# Designing a minibinder against a Bacillus group-specific protein

The target is a Bacillus protein annotated as group-specific, and the sequence used here may be just one of its domains.

Target sequence: MIDTDKVSDFLQTAERLNNSLIEINEIIEAFEDTSNVLKVSLFHKKFNENLPVSESESIGEKSIDFATRPTVLACLRDQKKFLESELQNLLSKQLEGGNE

The site combines an exposed strand with a neighbouring helical surface. The 86-residue binder lays its first strand alongside the target's strand and rests its third helix against the adjoining surface.

Starting binder: NEIHYYIATIENLKGRVVRIPFEITDDNVEEAVKEAVEKLGGLSDEDKEEIIKFLLQIVDKVKKGKDLQIFLLLLKIALILFKNDN

In silico complex, binder last:
């Protein structure tokens, strides 16, 4: 007897992991393809015009530069390995449940 | 009303720095981004439209807290901006 809820959960989880792997590969490739780029950053400040300046801010800057680029790539490659392991574990669990 | 001020900054190894400042509210996002990109020189209309598309996606990803997707989009803009700098 096929448990359709279990199959549905497996497919949803597998799709999420696969989409995450596709996304992280695209990011890794973009970092590898942009070796002439020294730094990218986004500064973002928000405020409400009805609040005093001292209360109406969210200051943030997100950046990747040449000095941190190898570290970011290493972290991305490690996260890729983790996602691959999660997918492999998912497939092993499905085989155990289906065959045992 | 909330006011959101952004600066996208992209720098290459040859020292070229491109800054794209824009200020948005809920009702003017596309117009503000288009105006900011139109100030950039040396771009075809097709390249400007691509940069506009990526900046609009960046605003959406900021709202959703998706930092890696923001960096991906910034790198895609950099590829367009610097395609002739090698």
């Amino acid at each position: 007897m096929i448990d359709t809820d279990k199959v549905s959960d497996f497919l949803q989880t597998a799709e999420r992991l696969n989409n995450s792997l596709i996304e992280i590969n695209e990011i890794i490739e973009a970092f590898e393809d942009t070796s002439n780029v020294l730094k990218v950053s986004l500064f973002h400040k928000k405020f409400n015009e009805n609040l005093p300046v001292s209360e109406s801010e969210s200051i943030g800057e997100k950046s990747i530069d040449f000095a941190t680029r190898p570290t970011v790539l290493a972290c991305l490659r490690d996260q890729k390995k983790f996602l691959e392991s999660e997918l492999q574990n998912l497939l092993s669990k499905q085989l155990e449940g289906g065959n045992e | 009303n909330e006011i959101h001020y952004y600066i996208a900054t992209i720098e290459n190894l040859k020292g070229r720095v491109v800054r794209i400042p824009f200020e948005i509210t809920d009702d003017n996002v596309e117009e503000a981004v288009k105006e900011a990109v139109e100030k950039l020189g040396g771009l075809s209309d097709e390249d400007k439209e691509e940069i506009i598309k990526f900046l609009l996606q960046i605003v959406d990803k900021v709202k959703k807290g998706k930092d890696l997707q923001i960096f991906l989009l910034l790198l895609k803009i950099a590829l367009i901006l610097f395609k002739n700098d090698n």

Every structure and outcome below comes from prediction, and none has been measured. Each candidate is made from the best design so far and compared with it, and all edits are to the binder.

1. Introduced together, E11D and L72Q give a predicted affinity that is severely compromised. Binder Glu11 had made backbone hydrogen bonds with target Leu38 and Lys39, while binder Leu72 lay against target Glu26 and Ile27. The candidate cannot be placed reliably. Shortening residue 11 or putting an amide beside the greasy Ile27 could each be responsible.

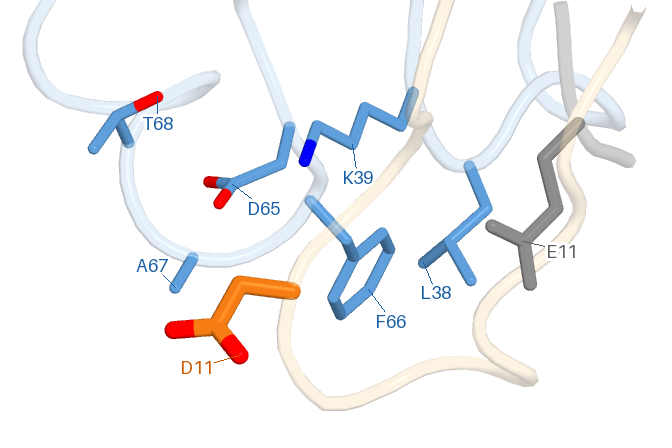
E11D overlaid on the earlier pose near target Leu38 and Lys39, with the old side chain gray, the new one orange and target residues blue. Dashes in these pictures mark polar contacts in a single prediction; a bond that most other predictions lack is treated as absent in the text.

2. The L13D and D67E variant is expected to keep roughly the same affinity, and is not adopted. Binder Asp13 retains the backbone hydrogen bond to target Asn36 and the contact with Leu38. Binder Glu67 still touches target Lys62 but loses the salt bridge, which suggests that this charge pair is not essential.

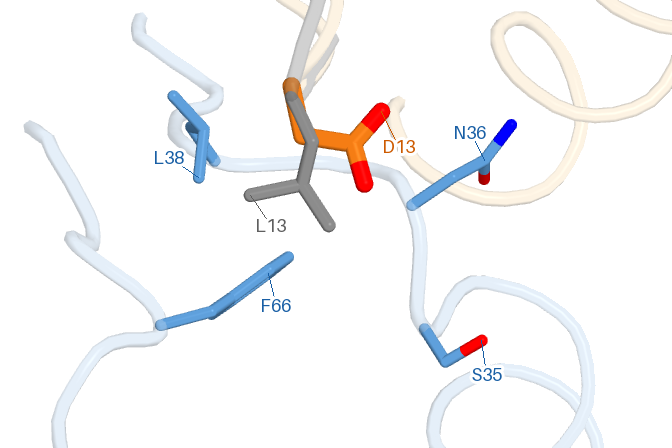
L13D beside target Asn36 and Leu38.

3. A8N with F71L leaves the modelled hold on the target far looser. Binder Ala8 had only grazed target Ser41 and Leu42, while binder Phe71 covered target Lys62, Ser63 and Ile64. No dependable complex emerges, so this candidate alone cannot separate the cost of a polar strand residue from that of a lost ring.

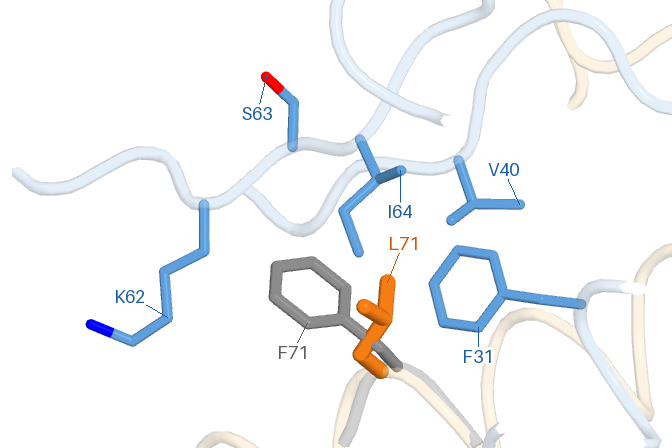
F71L overlaid on the earlier pose near target Lys62, Ser63 and Ile64.

4. For N12W and F71Y, the computed consequence is a loss of binding. Binder Trp12 gains contact with target Leu38, and Tyr71 shifts toward target Val40, Ile64 and Phe66. Despite some new contacts elsewhere, binder Glu11 and Leu13 lose their backbone bonds to target Leu38 and Asn36, respectively. The added bulk may disturb this end of the strand pairing.

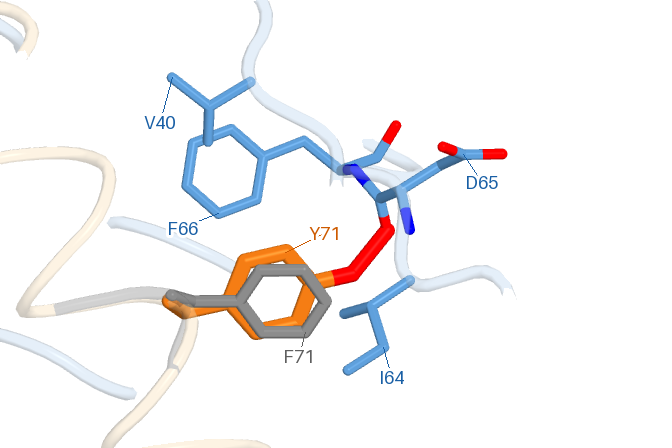
F71Y near target Val40, Ile64 and Phe66, with the old binder overlaid on the new pose.

5. Under I7E and F71L, predicted binding is better, and this becomes the best design so far. Binder Glu7 gives up isoleucine's packing against target Phe43 but keeps the backbone bond. Binder Leu71 now meets target Phe31, a suitable hydrophobic partner. Neither edit can claim the gain alone, but leucine evidently can work here, casting suspicion on A8N in candidate 3.

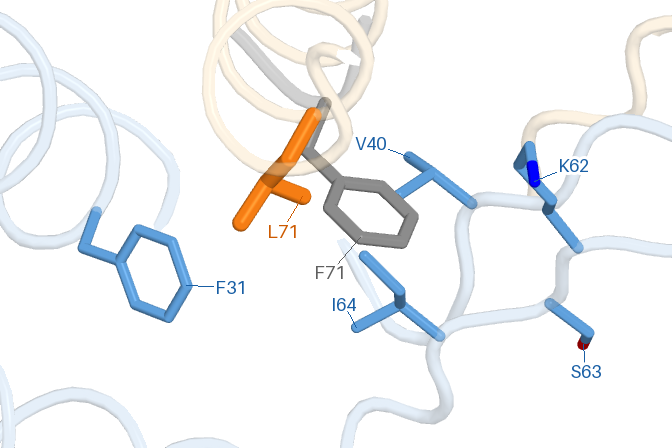
F71L among target Phe31, Lys62, Ser63 and Ile64.

6. What H4N and L74P do is sharply reduce predicted binding. Binder His4 had hydrogen-bonded to target His44 and leaned on Lys46, and binder Leu74 had covered target Val40 and Ser41. The complex is now uncertain. Proline inside the third helix is a natural suspect, though losing the histidine may also matter.

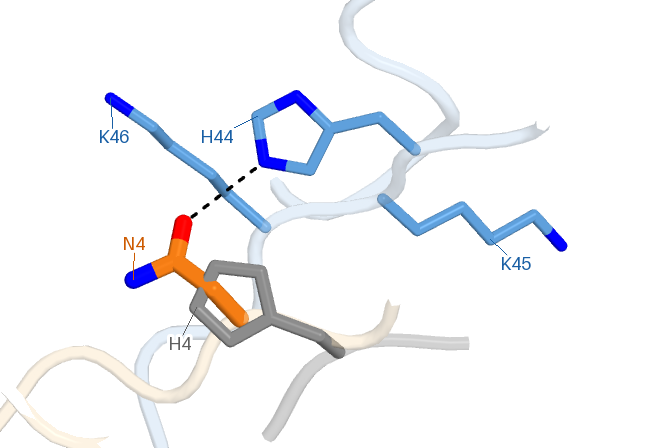
H4N beside target His44 and Lys46.

7. E7P and F82M give a computed affinity that is badly compromised, with no trustworthy placement. Binder Phe82 had only brushed target Asn36 and Val37, whereas binder Glu7 paired with the backbone of target Phe43. Proline lacks the amide hydrogen used in strand pairing, making it the likelier cause.

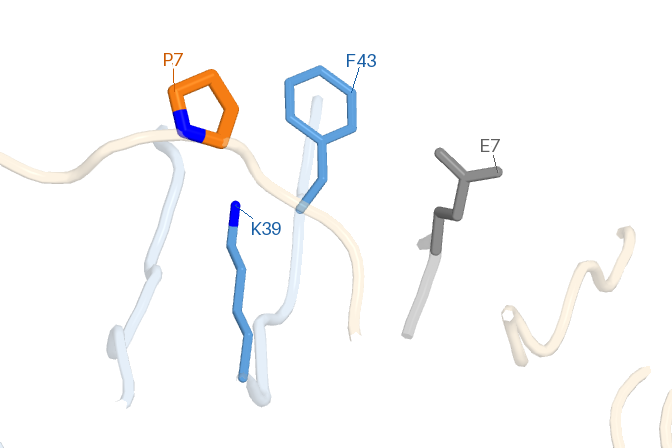
E7P overlaid on the earlier pose near target Lys39 and Phe43.

8. The A8L and L13Q variant is predicted to bind about as well as the best design so far, which stays in place. Binder Leu8 remains marginal to the interface. Binder Gln13 keeps its backbone bond to target Asn36 and trades contact with Leu38 for a hydrogen bond to the Ser35 backbone. As in candidate 2, this loop position accepts a polar residue.

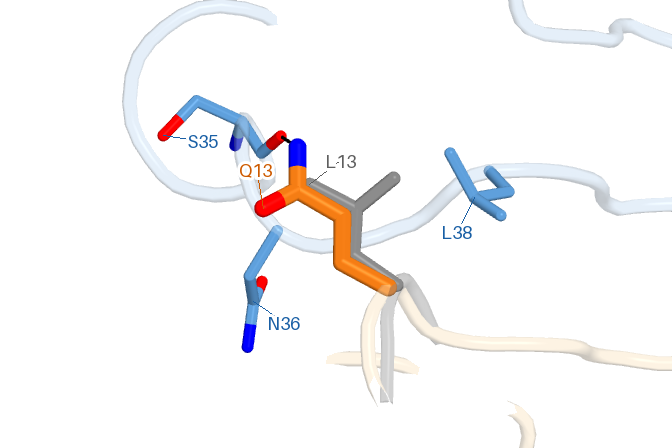
L13Q beside target Ser35, Asn36 and Leu38.

9. N12M with L71S leaves the predicted grip much looser, and no convincing complex forms. Binder Asn12 had made little contact, but binder Leu71 had rested on target Phe31. A small, polar serine would probably leave that hydrophobic spot unfilled, although the methionine's share is unknown.

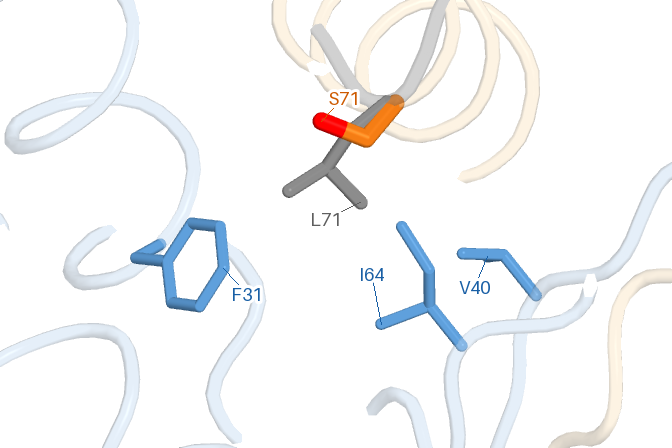
L71S overlaid on the earlier pose near target Phe31, Val40 and Ile64.

10. E2A and I58M bring a large loss in modelled binding. Binder Glu2 had formed a salt bridge with target Lys46, and binder Ile58 had touched target Leu42. Alanine cannot pair with a charge, and methionine changes the shape of a packing residue, but without a reliable structure either explanation stays open.

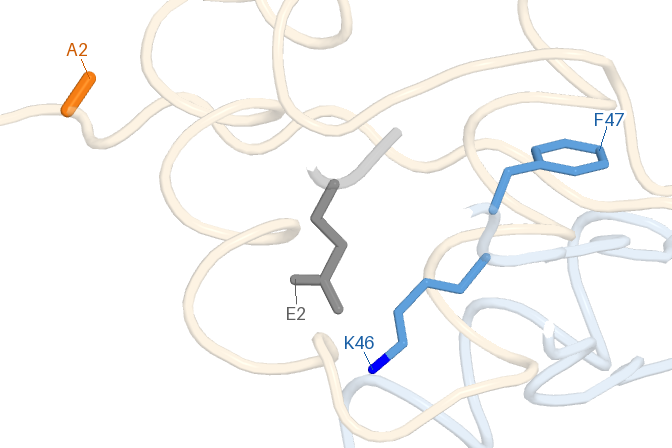
E2A overlaid on the earlier pose near target Lys46 and Phe47.

11. Under Y6R, E7M and L75M, predicted binding is far worse. Binder Met7 preserves the backbone pairing. Binder Arg6 hydrogen-bonds to target His44 but abandons Leu42, and binder Met75 keeps target Phe31 and Val40 while losing Ala30 and Thr34. Binder Ile58 and Leu71 also slip off target Leu42 and Phe31. The new hydrogen bond apparently cannot repay so much lost packing.

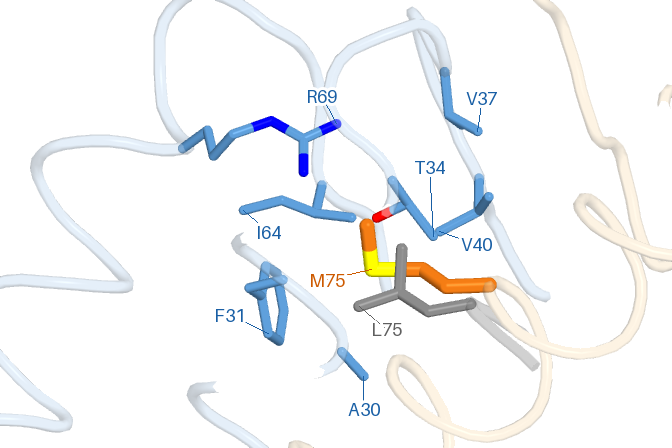
L75M among target Ala30, Phe31, Thr34 and Val40.

12. What Y5F, E7D and L72F do is boost predicted binding, and all are carried forward. Binder Phe5 still lies against target Phe43, and both it and Asp7 keep their backbone bonds. Binder Phe72 extends beyond target Glu26 and Ile27 to Ala30, while Leu71 leaves target Phe31. Broader coverage of the target helix may help, though no edit is isolated.

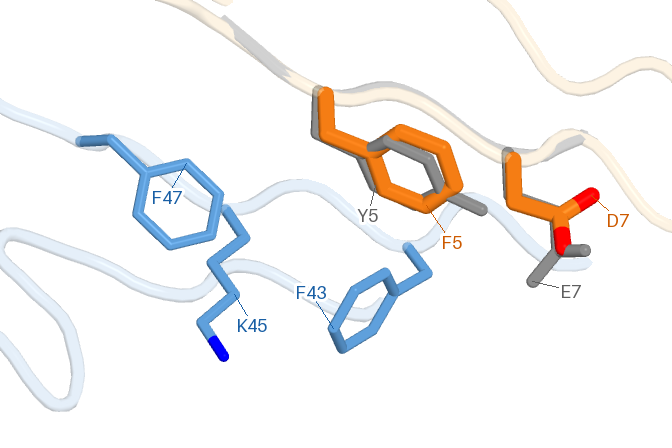
Y5F and E7D beside target Phe43, Lys45 and Phe47.

13. V62Y and Q69V give a modelled affinity that is greatly reduced, with the binder's position unresolved. Binder Val62 had nestled against target His44, and binder Gln69 had hydrogen-bonded to target Glu23. Tyrosine may crowd the first site, and valine's side chain cannot supply the bond at the second.

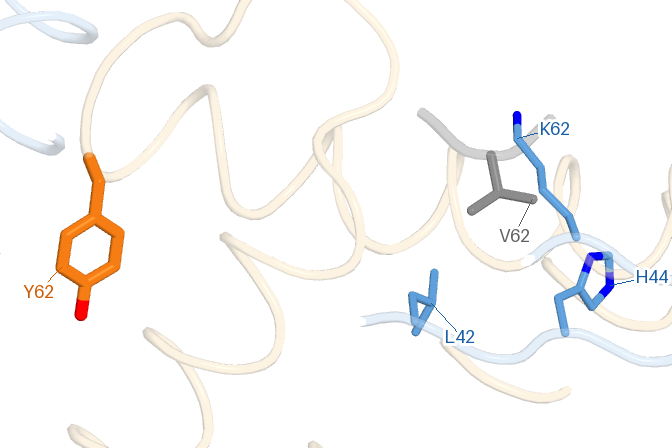
V62Y overlaid on the earlier pose near target Leu42, His44 and Lys62.

14. The T9L and F72H variant is expected to lose much of its affinity, and yields no credible complex. Binder Thr9 had paired with the backbone of target Ser41, and leucine favors strands less than threonine does. Binder His72 brings polarity toward target Ile27, as glutamine did in candidate 1. That parallel is suggestive, but both came with another edit.

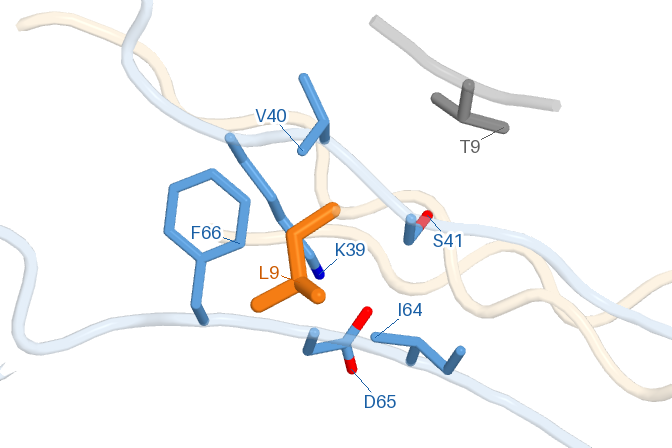
T9L overlaid on the earlier pose near target Lys39, Val40 and Ser41.

15. F72M with L79Q leaves the computed hold tighter, making this the best design so far. Binder Met72 keeps contact with target Glu26, Ile27 and Ala30, so a ring seems unnecessary there. Binder Gln79 draws back from target Asp33 and Thr34, while binder Leu75 and Ala78 gain contact with target Val37. The helix may be seating better, through either edit or both.

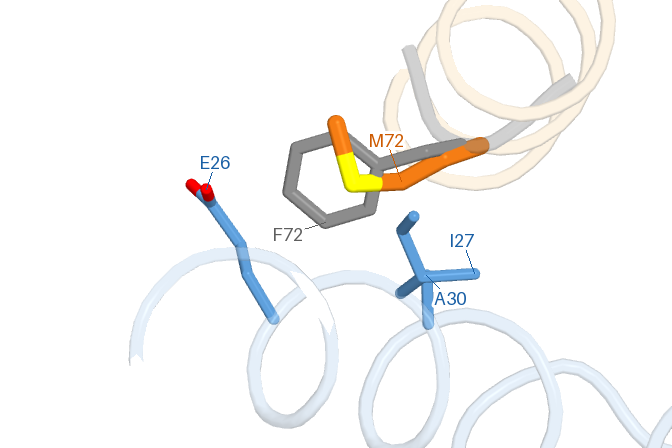
F72M against target Glu26, Ile27 and Ala30.

16. For N1L, Y6F and D67A, the predicted consequence is weaker binding. Binder Leu1 keeps its backbone bond to target Glu49, and binder Phe6 still covers target Leu42 and His44. Binder Ala67 loses the salt bridge to target Lys62, and Leu75 loses target Ala30. Candidate 2 shed that bridge with little effect, so the contacts do not fully explain this decline.

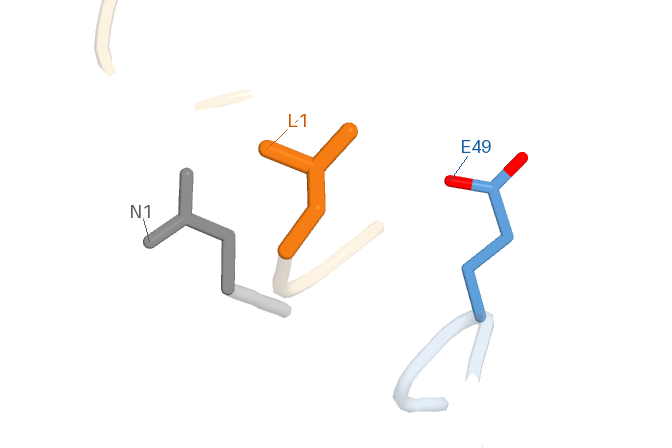
N1L beside target Glu49.

The best design overall is candidate 15, which carries Y5F, I7D, F71L, L72M and L79Q. Its interface is modelled with confidence, and it is predicted to bind far better than the starting binder.

Final binder: NEIHFYDATIENLKGRVVRIPFEITDDNVEEAVKEAVEKLGGLSDEDKEEIIKFLLQIVDKVKKGKDLQILMLLLKIAQILFKNDN

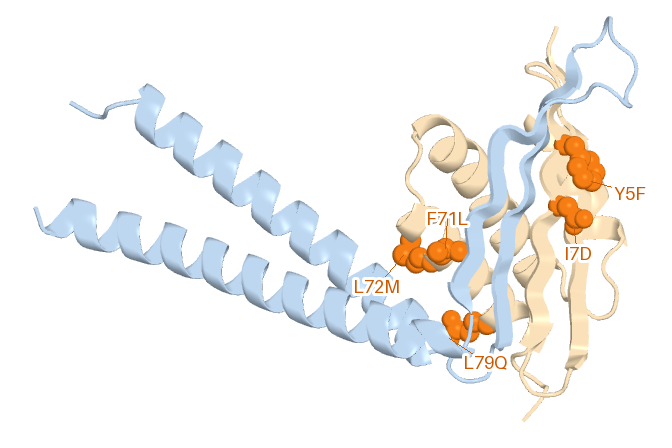
The final complex, with the target pale blue, the binder pale orange and side chains that differ from the start as orange spheres.

The predictions favor an unbroken strand pairing between binder residues 1 to 13 and the target stretch from Asn36 to Glu49. Along it, the best design keeps binder Glu2 by target Lys46, His4 by target His44, and aromatic residues at 5 and 6 over target Phe43 and Leu42. Binder position 7 accepts an acidic side chain, and position 13 tolerates polar ones.

On the third helix, they favor hydrophobic side chains: leucine at binder 71 near target Ile64, methionine or phenylalanine at 72 over target Ile27 and Ala30, and leucines at 74 and 75 around target Val40 and Phe31. Binder Gln69 supplies a hydrogen bond to target Glu23, and position 79 can be polar. With the caution that edits always came in combination, the predictions argue against proline in the paired strand or third helix, polar residues at binder 71 or 72, extra bulk at 12 or 62, and giving up the packing around target Leu42.